# Designing a minibinder for acylphosphatase

Target, acylphosphatase from Gammaproteobacteria: MFLTVLKSRKIVVSGKVQGVYYRASTREVARQLGLTGWVKNMSNGDVEAITCGESADLDALQKWMQTGPDGASVTALQASEVEMQAFSDFSIIR

Starting binder: ESKKEKIKKFEKKFEKFLKKNPDADKTAYIKFISKYANKLTPPPPKDDEDEENLEEYRKNFSELAKLAKKILKKLKSQ

In silico complex, binder last:
Amino acid sequence: MFLTVLKSRKIVVSGKVQGVYYRASTREVARQLGLTGWVKNMSNGDVEAITCGESADLDALQKWMQTGPDGASVTALQASEVEMQAFSDFSIIR
Amino acid sequence: ESKKEKIKKFEKKFEKFLKKNPDADKTAYIKFISKYANKLTPPPPKDDEDEENLEEYRKNFSELAKLAKKILKKLKSQ
């Protein structure tokens, strides 16, 4: 790998995404991809993540998040690059 | 269907998937693992996911991920 650039991305998903293991599955998928960051339930029913890693791994997580786990129904996904943030792990927060 | 039976089914189906898709990428096998982790871990009540359910999901996912690596190694050696 000639150049490794870490980026941070904010991903927000809407739909039936709370109470279906969306946060738990996102955490485990992110960990498998070597990504760090966090995921949380939002009060409006959305799920929000901020995650850090290589662009290819961020793309893989985002692609997975468009479908999510069985039981989830994603109706919208919004993603944006955000200011670089470093994390020690990938966690579920409030 | 018992957890042991569900894991055995995962092994058979994942092995078939890899043989049919030798160039499958990380996203493809993560989707496979995620599907079966969900099957091993019942959805929580709508209100909230509690810590016990989140930890059970983590353990099941991790177990399937380890099995997936073992299967990948086995097929590569053949």

All structures and binding effects described here are computed predictions, and none has been measured.

## The binder's second helix

How does I30L change predicted binding to the target?

Prediction: It boosts binding greatly. In the binder's helix 2, Leu30 rests against target Val29, Gln32 and Leu33, just as isoleucine does, while binder Thr27 gains a hydrogen bond to the backbone of target Ala60. Leucine branches farther from the backbone, so it may suit both the helix and this largely nonpolar patch better. This variant becomes the current lead.

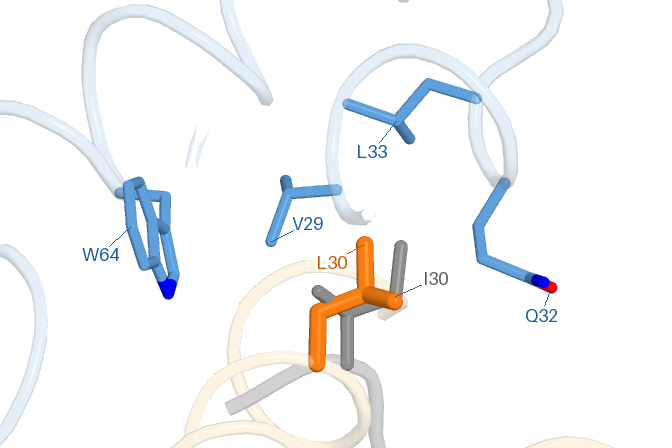
I30L near target Val29, Gln32, Leu33 and Trp64, with the old side chain gray, the new one orange and target residues blue. Throughout, dashed lines are the polar contacts of just the one model drawn; the text follows the consensus of the predictions, so the two can differ.

## The loop and its flanking helices

Would ordering D47T with R58N give me a better predicted binder than the current lead?

Prediction: No, a worse one. Loop residue Asp47 has no steady contact, and threonine only grazes target Gly19. In helix 3, Asn58 packs against target Glu28 as arginine does, but binder Tyr57 loses Glu28 and binder Lys35 loses target Asp70. These shifts do not single out either substitution.

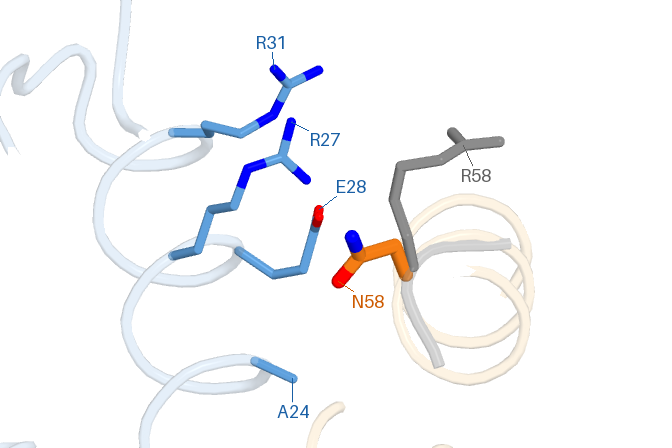
R58N beside target Ala24, Arg27, Glu28 and Arg31.

Are E49Y and F61H together expected to damage the interface?

Prediction: Yes, binding likely suffers badly. The binder's Glu49 forms a salt bridge with target Arg23 and a hydrogen bond to the backbone of target Tyr21; tyrosine merely leans on Arg23. In helix 3, replacing Phe61 with histidine keeps target Glu28 but trades Val29 for Gln32. Both the lost charge pair and the lost nonpolar contact could matter.

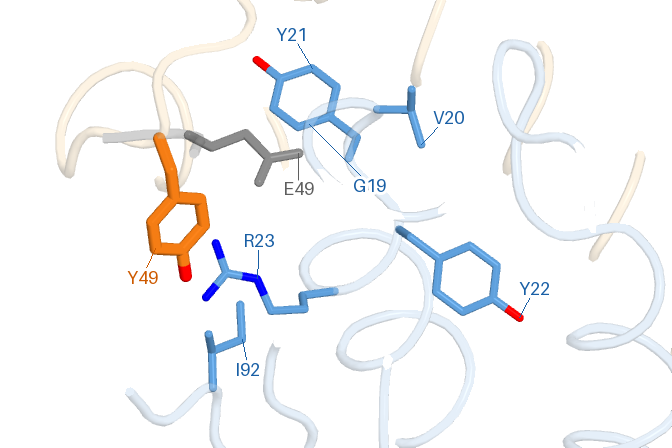
E49Y near target Tyr21, Arg23 and Ile92.

Is E49R with Y57Q predicted to be harmful or helpful?

Prediction: Harmful, apparently. Arg49 keeps none of glutamate's contacts, plausibly because target Arg23 repels it. The ring of binder Tyr57, in helix 3, covers target Tyr21, Ala24, Ser25 and Glu28, whereas glutamine retains only Ala24.

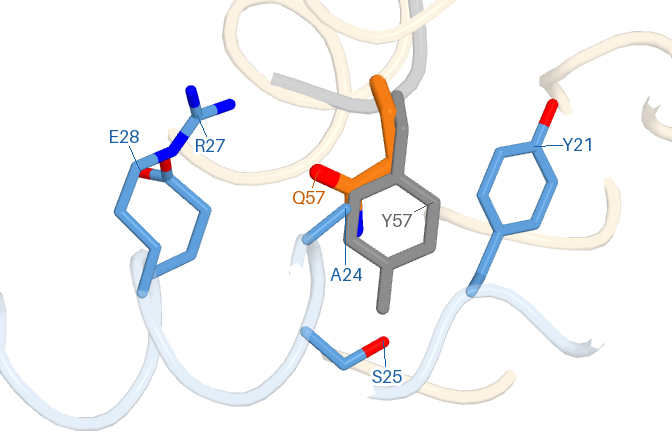
Y57Q beside target Tyr21, Ala24, Ser25 and Glu28.

Is it correct to say that the variant with S34T and E49D outperforms the current lead in predicted binding?

Prediction: Correct; it outperforms it. In helix 2, Ser34 only brushes target Trp64, but threonine, with its extra methyl group, packs against Trp64 and Pro69 and hydrogen-bonds to Trp64. The shorter Asp49 gives up target Tyr21, keeps the Arg23 salt bridge and adds one to target Arg94. Binder Asp48 now hydrogen-bonds to the backbone of target Val20 and Tyr21. Either substitution may contribute, and both are carried forward.

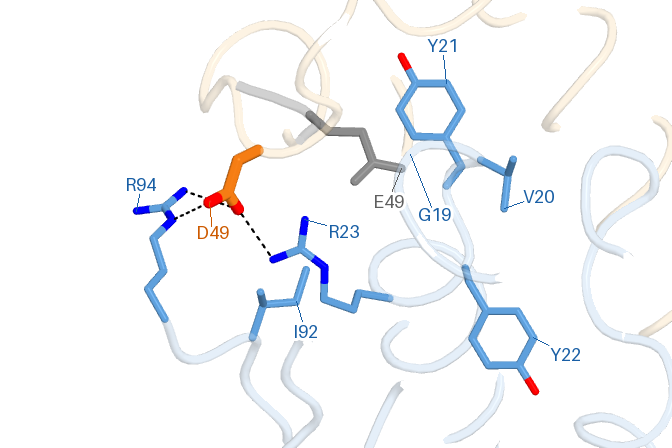
E49D near target Tyr21, Arg23 and Arg94.

How do T41L and P44V change predicted binding?

Prediction: They boost it. In the binder's loop, Leu41 packs against target Tyr21 as threonine does, while Val44 abandons proline's contact with that ring. The backbones of binder Asp47 and Asp48 gain hydrogen bonds to target Tyr21 and Arg23, respectively. A more nonpolar neighbor for the ring, or a loop freed from proline, could explain the gain. Both substitutions join the current lead.

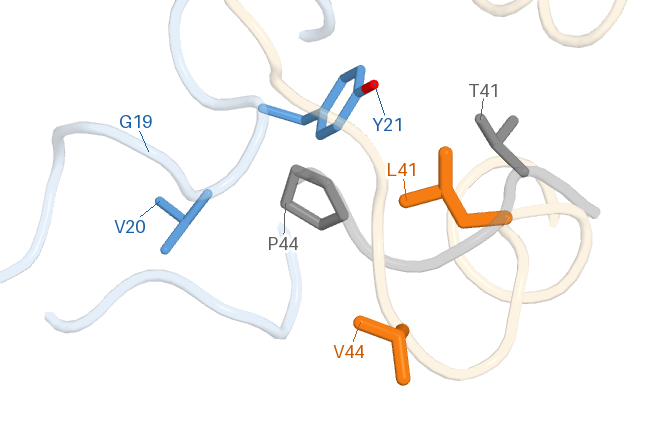
T41L and P44V near target Gly19, Val20 and Tyr21.

## Along the edges of the interface

Would ordering K73A give me a better predicted binder?

Prediction: No, an equivalent one. Neither lysine nor alanine at this helix 3 position holds a steady contact with the target. Binder Asp48 loses its hydrogen bond to the backbone of target Gly19 without evident cost, and the current lead stays.

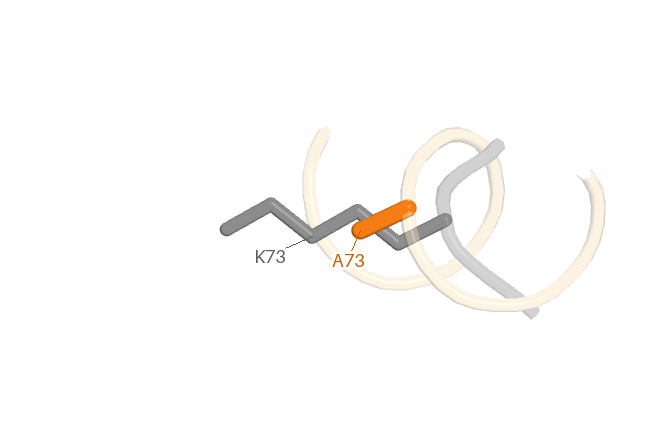
K73A, with no target residue close enough to draw.

Can you tell me whether L41S with S62R is expected to damage the interface?

Prediction: Yes, binding likely suffers. Ser41 still touches target Tyr21, though with less nonpolar surface than leucine. In helix 3, Ser62 has no steady partner, and arginine only skims target Glu28. Binder Pro42 and Val44 pick up target Tyr21, while binder Asp47 and Asp48 lose their hydrogen bonds to it, suggesting a less favorable loop arrangement.

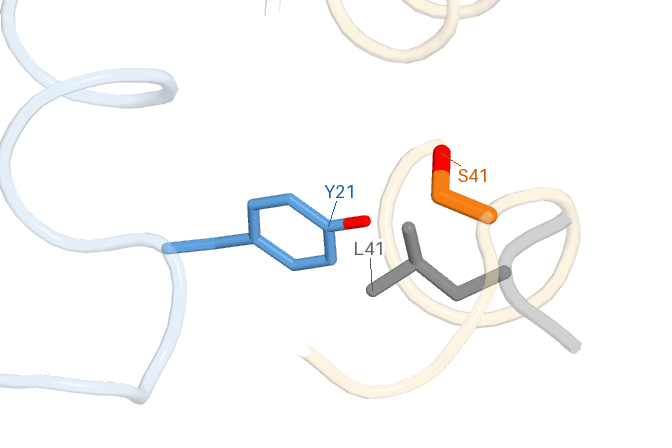
L41S beside target Tyr21.

Is T27A with R58A predicted to be harmful or helpful?

Prediction: Neither, apparently. In helix 2, Ala27 keeps target Lys63 but loses threonine's hydrogen bond to Ala60 and its packing against Trp64. Ala58 largely withdraws from target Glu28, yet also removes a positive charge near target Arg31. These effects may cancel or simply be small, and neither substitution is kept.

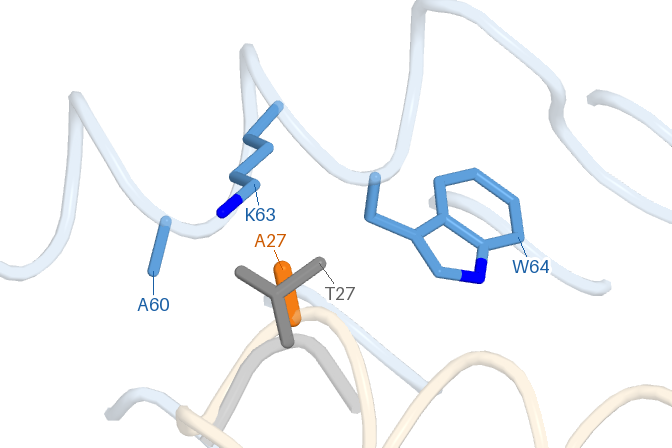
T27A beside target Ala60, Lys63 and Trp64.

## The acidic loop and the helical contacts

Is it correct that D49S with F61K outperforms the current lead in predicted binding?

Prediction: Incorrect; it underperforms by a wide margin. The variant has no reliably modelled binding position, so its contacts are unknown. Serine lacks the charge that pairs Asp49 with target Arg23 and Arg94, and lysine puts a charge where Phe61 meets target Glu28 and the nonpolar Val29. Either could be costly.

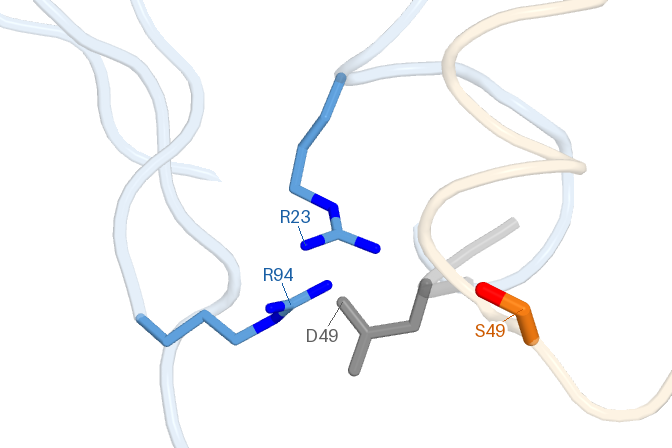
D49S near target Arg23 and Arg94, with the variant laid onto the earlier design's pose.

What do L30A and K31E do to predicted binding?

Prediction: They erode it severely. Ala30 touches target Val29 and Trp64 but no longer reaches Gln32 or Leu33. Next door in helix 2, Glu31 packs against target Trp64 as lysine does, and binder Lys69 loses its hydrogen bond to target Gln32. An underfilled patch would fit the benefit of I30L, although the charge reversal may also contribute.

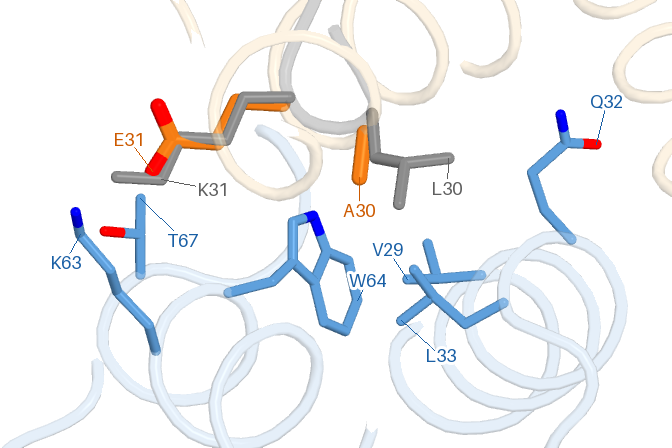
L30A and K31E near target Val29, Gln32, Leu33 and Trp64.

Would ordering K31F with D48N give me a better predicted binder?

Prediction: No, a worse one. Phe31 keeps target Trp64 and adds Thr67. Binder Asp48, however, hydrogen-bonds to the backbone of target Gly19, Val20 and Tyr21 and forms a salt bridge with Arg23, whereas asparagine just grazes Gly19. Binder Asp49 also loses its bonds to target Arg94. The loop probably needs this carboxylate, though D48N is not tested alone.

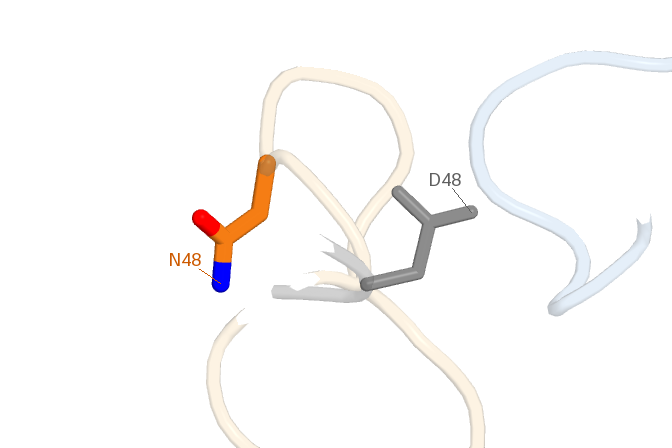
D48N, with the old binder laid onto the new pose and no target residue close enough to draw.

## The third helix and the loop before it

Are K46L and Y57N expected to damage the interface?

Prediction: Yes, binding likely suffers. Loop residue Lys46 has only a glancing contact with target Tyr21, which leucine drops. Asn57 loses target Tyr21 and scarcely reaches Ala24, Ser25 and Glu28. As with glutamine, a small polar side chain seems a poor replacement for tyrosine's broad ring.

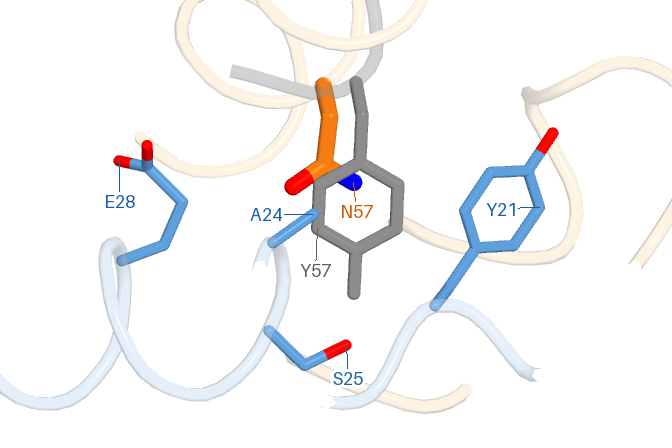
Y57N beside target Tyr21, Ala24, Ser25 and Glu28.

Is L54D predicted to be harmful or helpful?

Prediction: Harmful, apparently. In helix 3, Asp54 still touches target Ile92 and gains a salt bridge with Arg94, but leucine's backbone hydrogen bond to target Arg27 disappears. Binder Asp47 and Asp48 also lose hydrogen bonds around target Tyr21. The new charge pair seemingly cannot repay a disturbed loop and a carboxylate set against a nonpolar residue.

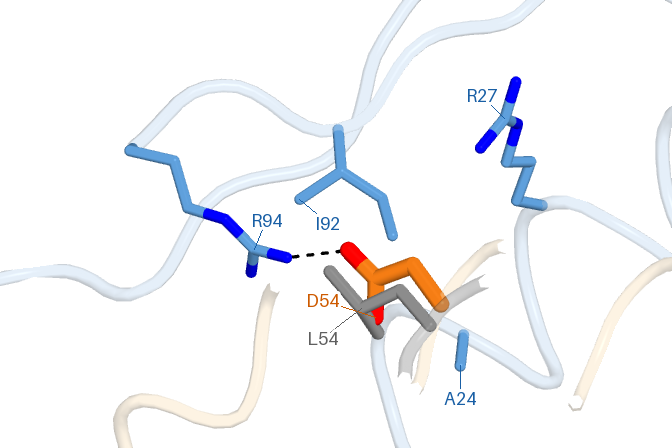
L54D beside target Ala24, Arg27, Ile92 and Arg94.

Is it correct that V44A outperforms the current lead in predicted binding?

Prediction: Incorrect; performance is on par. Neither side chain at this loop position steadily touches the target, so the earlier gain from T41L and P44V probably does not depend on valine itself. Val44 stays.

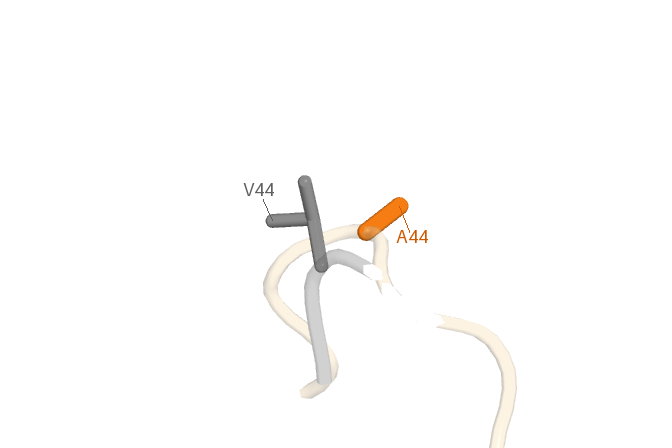
V44A, with no target residue close enough to draw.

Briefly, how do R58N and K69Q change predicted binding?

Prediction: They leave it about as is. Asn58 hydrogen-bonds to target Glu28 and removes the like charge near target Arg31, while Gln69, also in helix 3, gives up lysine's hydrogen bond to target Gln32. Neither is adopted. The tolerance of R58N here casts suspicion on D47T in their earlier pairing, although the surrounding sequence differs.

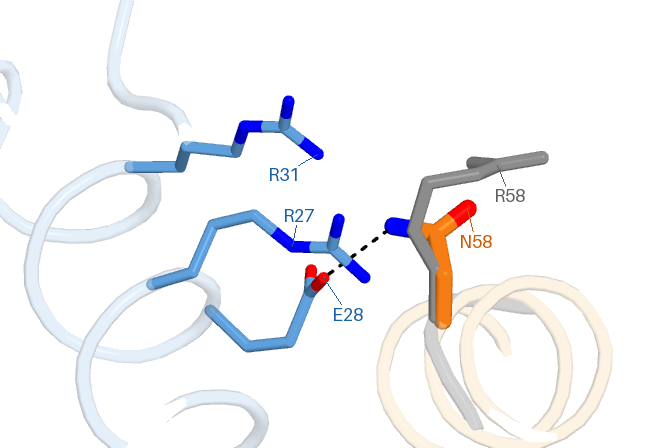
R58N beside target Arg27, Glu28 and Arg31.

Would ordering L54Y with Y57V give me a better predicted binder?

Prediction: No, a much worse one. Tyr54 keeps leucine's contacts, adds target Ala24 and hydrogen-bonds to target Arg23. Val57 retains target Tyr21 and Ala24 but loses Ser25 and Glu28, and binder Asp47 and Asp48 shed some of their contacts. A ring at position 54 does not appear to replace the one at 57, and may itself crowd the loop.

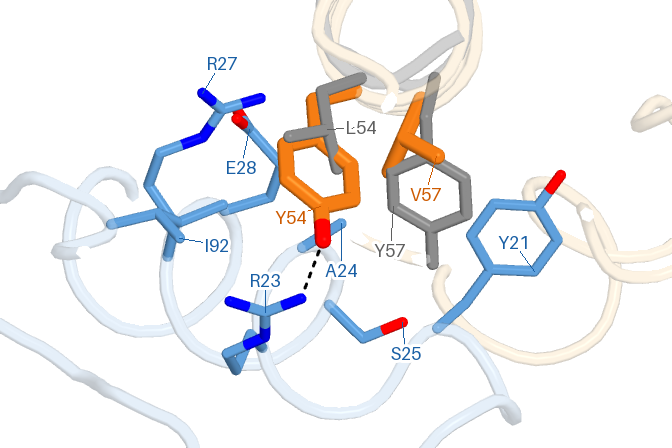
L54Y and Y57V near target Tyr21, Arg23, Ala24, Glu28 and Ile92.

Can you tell me whether D49E with R58M is expected to damage the interface?

Prediction: Yes, binding likely suffers badly. Glu49 keeps the salt bridge with target Arg23 but loses aspartate's bonds to Arg94, and binder Asp47 and Asp48 lose hydrogen bonds too. Met58 keeps target Glu28 and adds Arg27. Since position 58 tolerates other replacements, the longer acid is the likelier cause, though methionine is not cleared.

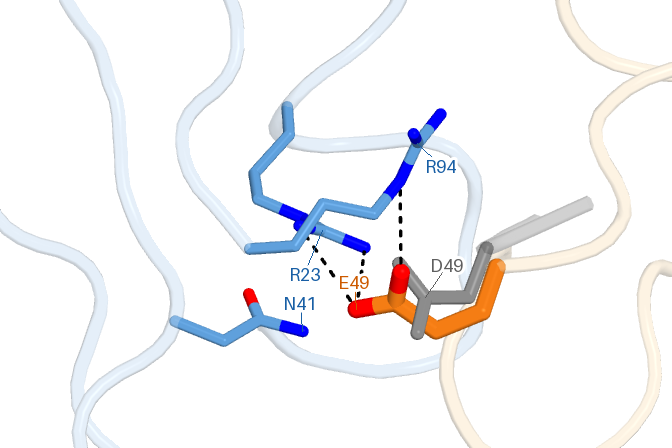
D49E near target Arg23, Asn41 and Arg94.

## The whole interface

The best design carries I30L, S34T, T41L, P44V and E49D. It is predicted to bind far better than the starting binder, with a confidently modelled interface.

Final binder: ESKKEKIKKFEKKFEKFLKKNPDADKTAYLKFITKYANKLLPPVPKDDDDEENLEEYRKNFSELAKLAKKILKKLKSQ

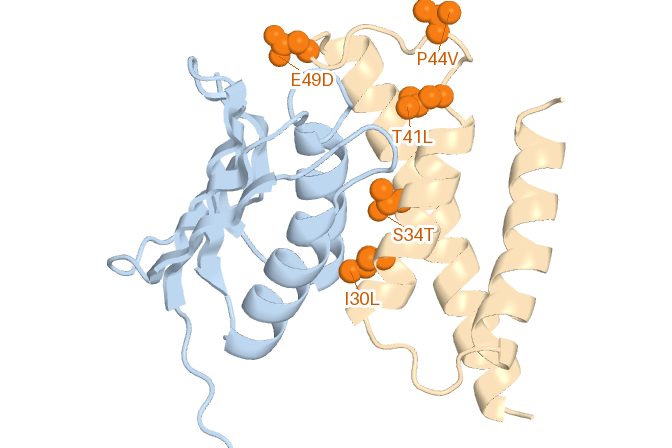
The final complex, with the target pale blue, the binder pale orange and side chains that differ from the start as orange spheres.

On binder helix 2, the predictions favor leucine at position 30, against target Val29, Gln32 and Leu33; this is the clearest gain from a single substitution. Thr34 appears to suit target Trp64 and Pro69.

In the binder's loop, they favor short acids: Asp48 for the target backbone from Gly19 to Tyr21 and for Arg23, and Asp49 for Arg23 and Arg94. Nonpolar Leu41 sits against target Tyr21. On helix 3, they favor Leu54 against target Ile92, Tyr57 across target Tyr21, Ala24, Ser25 and Glu28, and Phe61 against target Glu28 and Val29. Most of these preferences rest on paired substitutions and are therefore less certain.

Binder positions 44 and 73 accept alanine, and 27, 58 and 69 seem to allow some change. The predictions argue against shrinking Leu30 or Tyr57, making Leu54 acidic or position 61 polar, removing the charge at 48 or 49, and lengthening Asp49. New contacts elsewhere do not appear to make up for loosening the acidic loop's hold on the target.